A tryptophan, the second of an adjacent pair on a helix, lies at the centre of the site considered here. The target is an HMA domain-containing protein from Flavobacteriaceae, possibly a single domain of it, and the binder is an antibody Fv. Every structure and every effect on binding described here comes from computation, not experiment.

Target sequence: MLPPFRSEIRNSPSQQTIKIYLSDESLDANIKSHLEHFTEIESIEITDTIEQNRADENLTIILKDSVDINRMKASIDSSLWWYFERDMADD

Starting design: VH: EVQLQQPGPVLVKPGASVRMSCKASGYTFTHGIINWVKQSHGKSLEWIGIIYPGDGDTKYNQKFKGKATLTVDTSSSTAYMELNSLTSEDSAVYYCTRRDLHSADADELDYWGQGTSVTVSS VL: DVVLTQTPLSLPVNIGDQASISCKSTKSYSPWREPYFLDWYLQKPGQSPQLLIYLASFRASGVPDRFSGSGSGTDFTLKISRVEAEDLGVYYCFQGPWPLTFGSGTKLEIK

Numbering is sequential along each chain; binder residues are marked VH or VL, and unmarked residues are the target's. At the start, Trp82 is surrounded by VH Ile33, Ile50 and Leu101 and VL Phe37, Pro97 and Leu100, while CDR-L1 covers the neighbouring Trp81. Further along the helix, Glu85 pairs with VL Arg33, and Arg86 with VH Asp55 and Asp57. CDR-H3 reaches across to His34, His37 and Phe38.

The first variant, VL P97L, is a poorer predicted binder than the starting design. Leucine keeps the proline's packing against Trp81 and Trp82 and also reaches Glu85, so lost contact is not the explanation. The proline ring may help to hold CDR-L3 in shape.

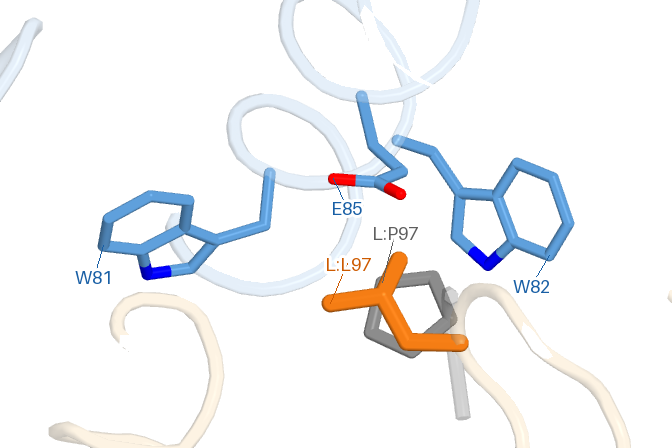
VL P97L beside Trp81, Trp82 and Glu85, with the old side chain in gray, the new one in orange and target residues in blue. These views use one predicted model apiece and draw its polar contacts as dashes; some don't hold up in repeat predictions, and the text doesn't count them.

With VH D105N, predicted binding is essentially unchanged, and the mutation is not kept. Both residues hydrogen-bond to Glu40 through their backbone, an interaction that does not require a charged side chain.

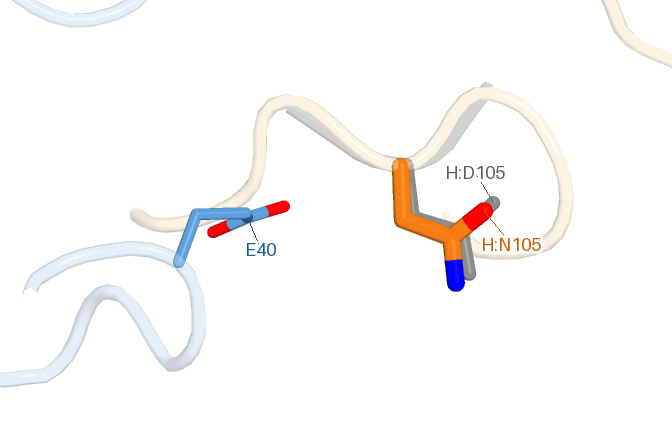
VH D105N and the target's Glu40.

The mutation VL F37K is predicted to impair binding. The phenylalanine in CDR-L1 lies against Trp82, whereas lysine moves to Trp81 and forms a salt bridge with Glu85. VL Glu34 also loses its backbone hydrogen bond to Trp81, and VL Pro35 its contact with Ala74. An exposed ion pair seems inadequate compensation for aromatic packing.

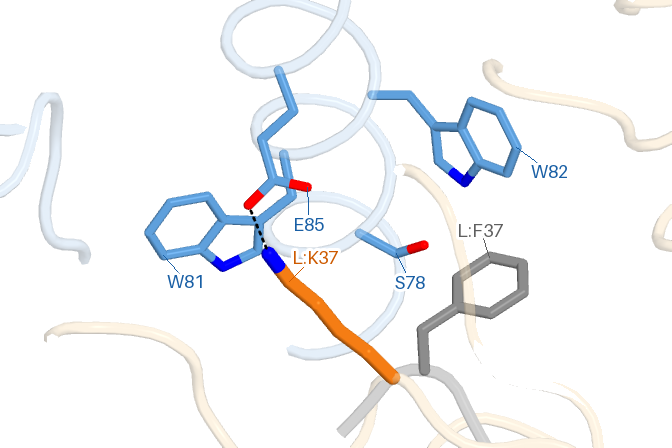
VL F37K with Ser78, Trp81, Trp82 and Glu85.

In CDR-L3, VL W98F is favored by the calculation and becomes the best design so far. The tryptophan only grazes Glu85, but phenylalanine settles against Trp82, Glu85, Arg86 and Ala89. The smaller ring apparently fits the end of the helix more closely.

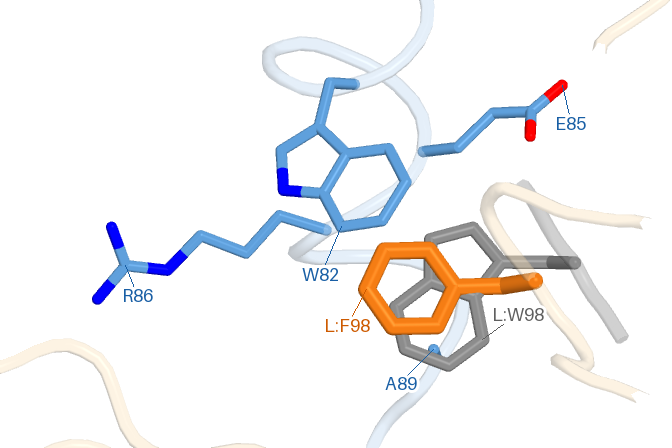
VL W98F with Trp82, Glu85, Arg86 and Ala89.

Combining VH Y52F with VH H102F leaves predicted binding about the same, and the pair is set aside. VH Phe52 retains the contact with Arg86 and adds Trp82. VH Phe102 rests on His34, His37 and Phe38 as the histidine does, but cannot hydrogen-bond to the His34 backbone. Small gains and losses may cancel.

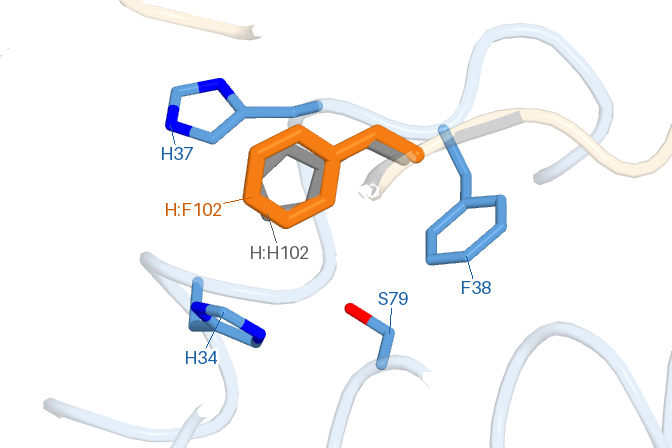
VH H102F with His34, His37, Phe38 and Ser79.

For VH A106S, the calculation shows no clear preference, and alanine stays. It only brushes Arg71, and serine makes no persistent contact, as suits a peripheral position. Elsewhere, VH Lys65 gains a salt bridge with Asp91 while VH Ala104 leaves Met72.

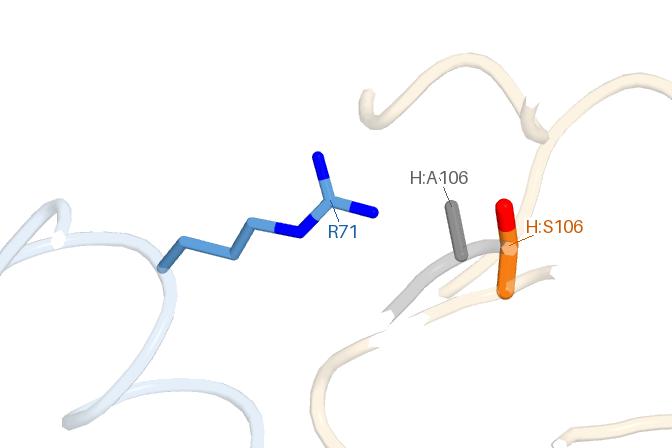
VH A106S and the target's Arg71.

A variant carrying VH I50E and VL R33M is far less likely to bind, by the model. No reliable arrangement of the complex emerges, so only the former contacts can be interpreted. Glutamate replaces an isoleucine that lies against Trp82, and methionine replaces an arginine that contacts Trp81 and pairs with Glu85. Burying a charge beside an indole ring could be costly, as could losing the salt bridge, and the two effects cannot be separated.

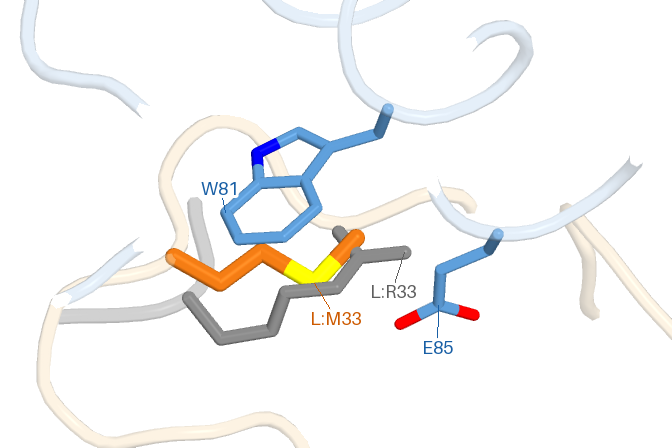
VL R33M with Trp81 and Glu85.

Together, VH D55N and VL L55Y are predicted to impair binding severely. Asparagine gives up the salt bridge to Arg86 and hardly reaches that residue. In CDR-L2, tyrosine keeps the leucine's contacts with Ala74 and Ser78, adds Ser75 and hydrogen-bonds to Ser78, while VL Pro35 loses touch with Ser78. The larger ring may crowd the helix, although neither mutation is tested alone.

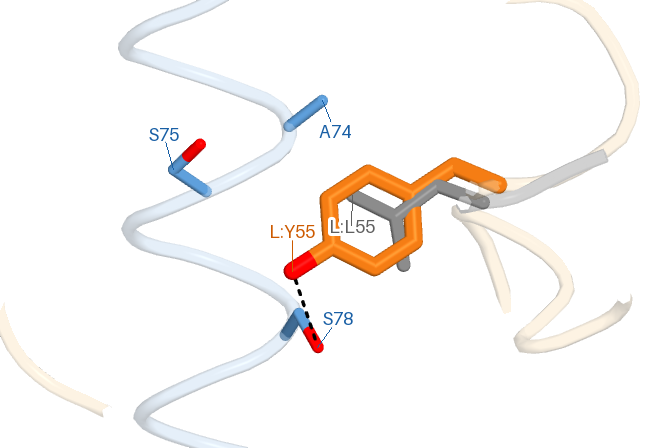
VL L55Y with Ala74, Ser75 and Ser78.

Pairing VH H102F with VH L109F gives a better predicted binder, now the best design so far. VH Phe102 again trades the hydrogen bond to His34 for packing alone on His34, His37 and Phe38. VH Phe109 just reaches Ser78, where leucine has no lasting contact. The binder also shifts on the target: VH Tyr52 gains hydrogen bonds to the backbone of Trp82 and Arg86, and VH Arg99 meets Trp82, while some outlying contacts, including VL Trp32 with Pro3, disappear. Since the earlier pair containing VH H102F is neutral, VH Phe109 may contribute by reseating CDR-H3, but no variant isolates it.

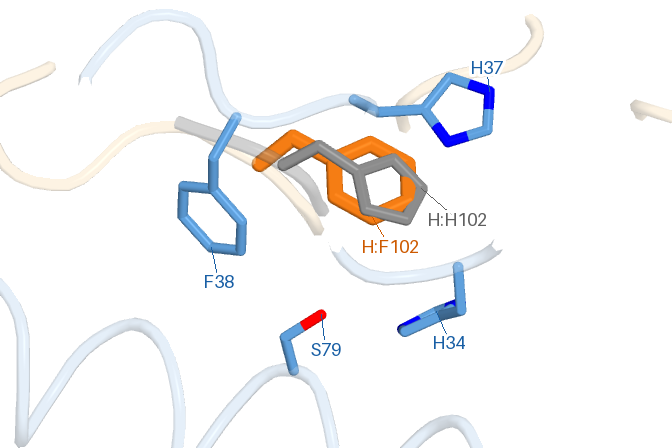
VH H102F with His34, His37, Phe38 and Ser79.

On this background, VH Y52F alone makes little difference to predicted binding, and tyrosine is retained. The hydrogen bonds to the backbone of Trp82 and Arg86 vanish, but the ring still lies on Arg86 and now touches Glu85. The ring therefore seems to matter more than its hydroxyl.

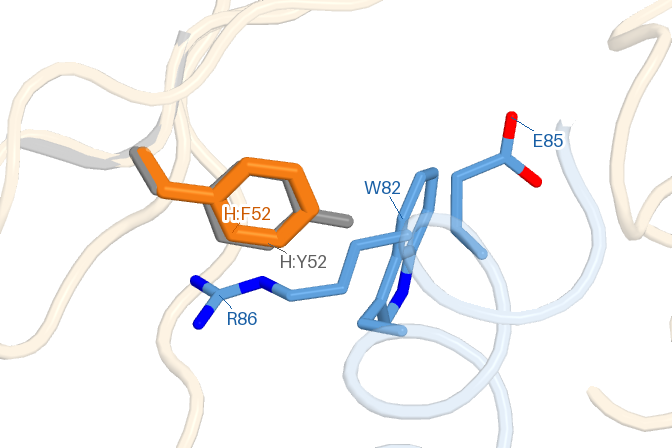
VH Y52F with Trp82, Glu85 and Arg86.

The charge reversal VL E34R is disfavored by the calculation. Glutamate sits at the fringe of Arg6 and Lys73, whereas arginine lies on Trp81 and forms a salt bridge with Glu85. Meanwhile, VL Tyr29 leaves Met88 and VL Tyr54 leaves Ser78. Rearrangement around CDR-L1 may cost more than the ion pair returns, even though VL Arg33 is relieved of its closeness to the like-charged Arg6.

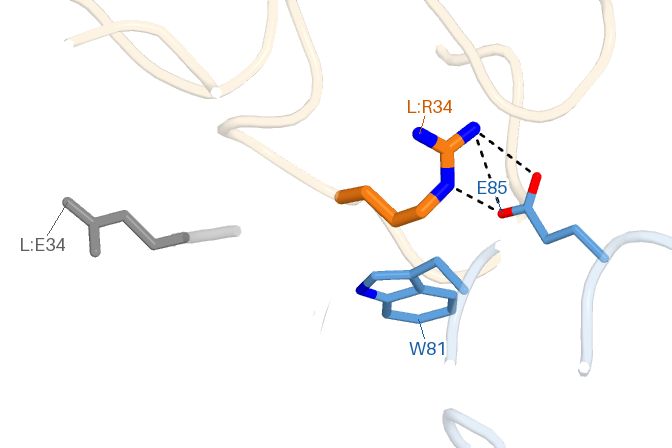
VL E34R with Trp81 and Glu85, the old binder superimposed on the new pose.

With VH S103T and VL P97S, predicted binding is reduced. Threonine gains a backbone hydrogen bond to Ser75, which the original serine scarcely contacts. VL Pro97, by now nestled against Trp81, Glu85 and Met88, gives way to a serine that only skims Trp81 and Glu85, and VH Arg99 comes off Trp82. Lost nonpolar packing is a plausible cause.

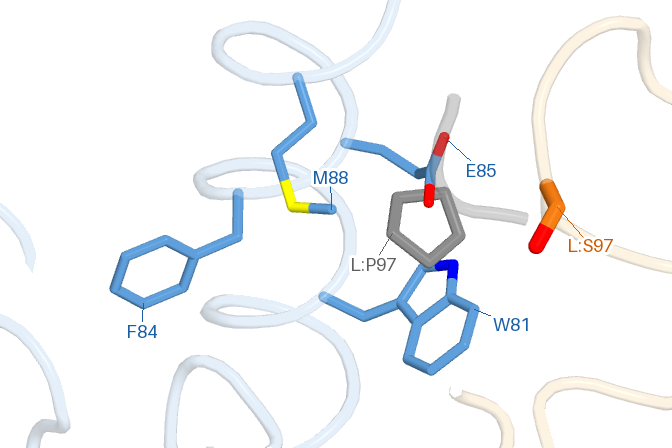
VL P97S with Trp81, Phe84, Glu85 and Met88.

The double mutation VH D57L and VH L101G yields a much poorer predicted binder. VH Leu57 touches Arg86 but cannot replace the salt bridge. VH Gly101 preserves the backbone hydrogen bond to Ser79, yet has no side chain to cover Trp82 and probably loosens CDR-H3. Either loss could be responsible, and new contacts from VL Trp32 to Pro3, Pro4 and Trp81 do not compensate.

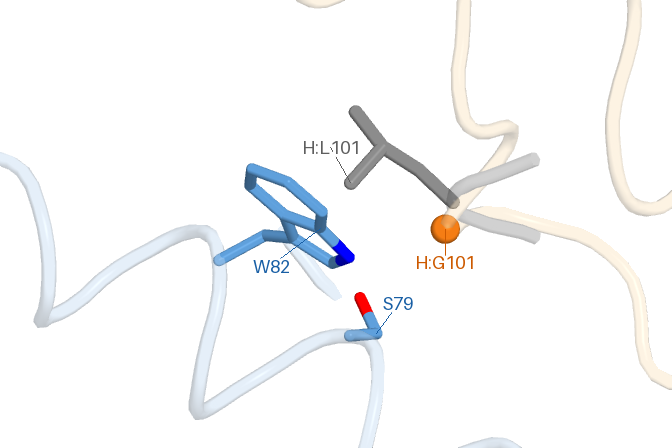
VH L101G with Ser79 and Trp82.

In CDR-H2, VH G54D has no appreciable effect on predicted binding and is not adopted. Aspartate forms a salt bridge with Arg86 where glycine has no regular contact. With VH Asp55 and Asp57 already engaging that arginine, another carboxylate is probably redundant.

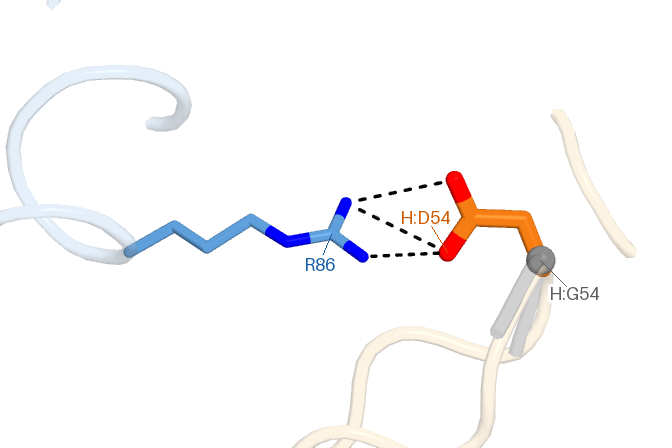
VH G54D and the target's Arg86.

Introducing histidines through VH L101H and VL F98H makes the design less likely to bind, by the model. VH His101 keeps both the backbone hydrogen bond to Ser79 and the contact with Trp82. VL His98 touches only Ala89, giving up the phenylalanine's packing on Met88 and Asp90 and its backbone hydrogen bond to Glu85. The contacts point toward the VL change, though a more polar neighbour for Trp82 may also be unfavorable.

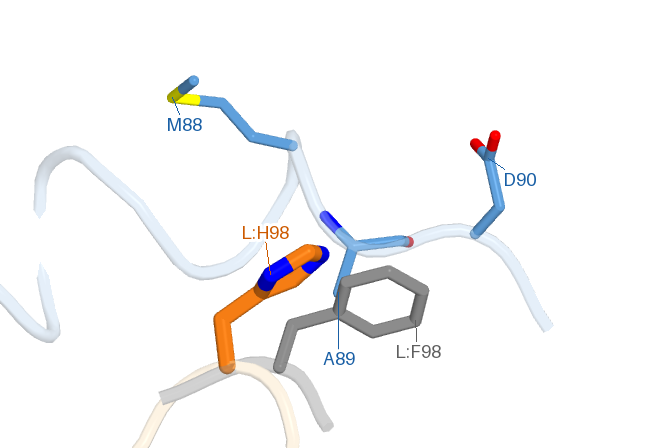
VL F98H with Met88, Ala89 and Asp90, the old binder superimposed on the new pose.

On its own, VL P97S is predicted to impair binding. Serine again loses Met88 and retains only glancing contact with Trp81 and Glu85, so this mutation could account for the earlier result without VH S103T. Because the larger leucine is also disfavored, the position appears to need proline's particular shape and rigidity.

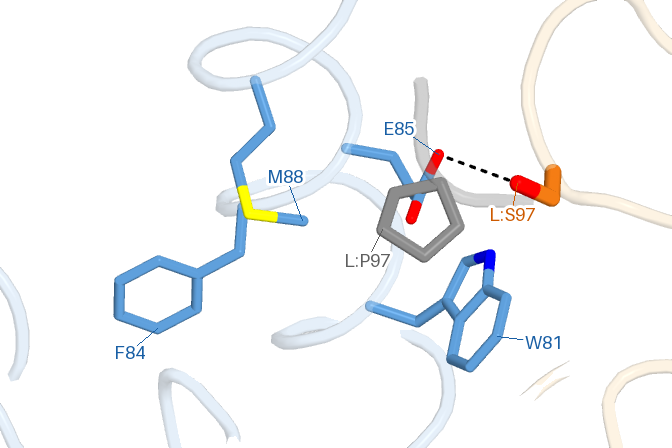
VL P97S with Trp81, Phe84, Glu85 and Met88.

The calculation disfavors the combination of VH D57N and VL F37L. Asparagine stays against Arg86 without a salt bridge. Leucine contacts Trp81 and Trp82 as phenylalanine does, but lacks its broad aromatic face, and VL Pro35 loses Phe5. The result agrees with earlier losses at both positions without apportioning the effect.

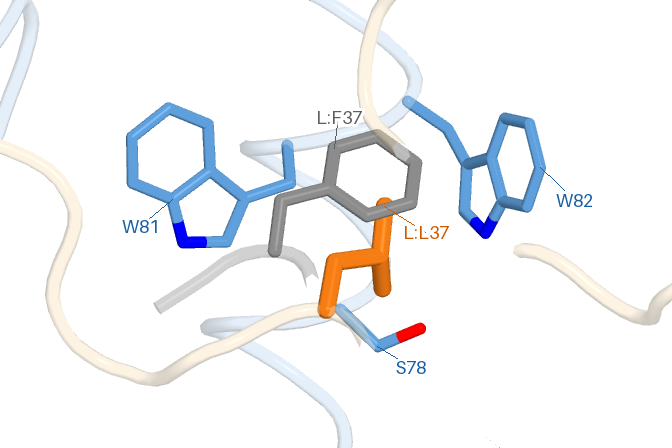
VL F37L with Ser78, Trp81 and Trp82.

With VH D55W and VL Y54H, predicted binding is about unchanged, and neither is carried forward. Tryptophan exchanges the salt bridge for packing on His34, Tyr83 and Arg86, while histidine at the VL framework position largely withdraws from Ala74 and Ser78. The charge on VH Asp55 thus seems replaceable, at least by a large ring, which suggests that its loss alone may not explain the earlier severe drop with VH D55N and VL L55Y.

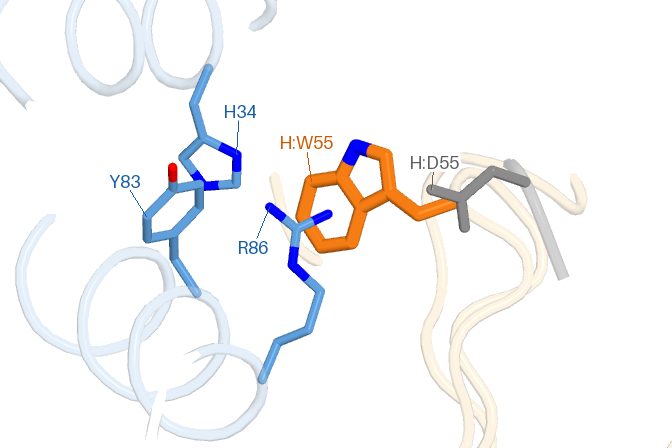
VH D55W with His34, Tyr83 and Arg86.

The best design overall carries VL W98F, VH H102F and VH L109F. It is a far better predicted binder than the starting design, although its modelled interface is only moderately certain.

Final design: VH: EVQLQQPGPVLVKPGASVRMSCKASGYTFTHGIINWVKQSHGKSLEWIGIIYPGDGDTKYNQKFKGKATLTVDTSSSTAYMELNSLTSEDSAVYYCTRRDLFSADADEFDYWGQGTSVTVSS VL: DVVLTQTPLSLPVNIGDQASISCKSTKSYSPWREPYFLDWYLQKPGQSPQLLIYLASFRASGVPDRFSGSGSGTDFTLKISRVEAEDLGVYYCFQGPFPLTFGSGTKLEIK

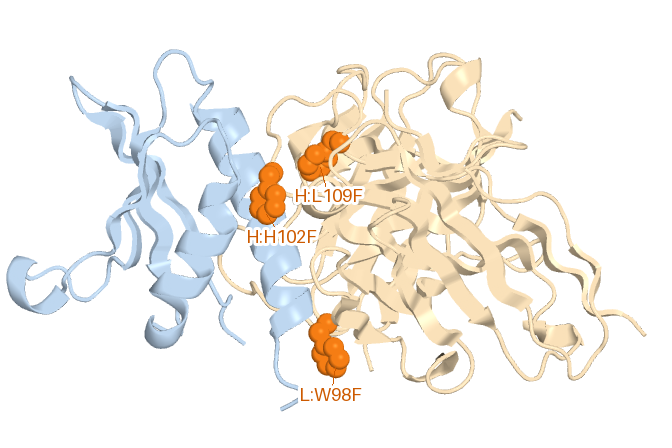
The final complex, with the target in pale blue, the binder in pale orange and side chains that differ from the start as orange spheres.

For this target, the predictions favor a largely nonpolar enclosure around Trp81 and Trp82, supplied by VH Ile33, Ile50 and Leu101 and VL Phe37, Pro97 and Leu100. Proline is preferred at VL position 97, and phenylalanine over tryptophan at VL position 98, near Glu85 and Met88. Arg86 is well served by an aromatic ring at VH position 52 and an aspartate at VH position 57, although the latter is only ever changed alongside other mutations. VH position 55 appears to accept aspartate or tryptophan. In CDR-H3, phenylalanines at VH positions 102 and 109 are favored as a pair, the former covering His34, His37 and Phe38.

The calculations argue against placing charges in the tryptophan enclosure, trimming its side chains, or adding basic residues to CDR-L1 to reach Glu85. Extra bulk against Ala74 and Ser78 is also suspect, and a further acid near Arg86 brings no predicted gain. Close-fitting nonpolar side chains seem to serve this site better than additional salt bridges.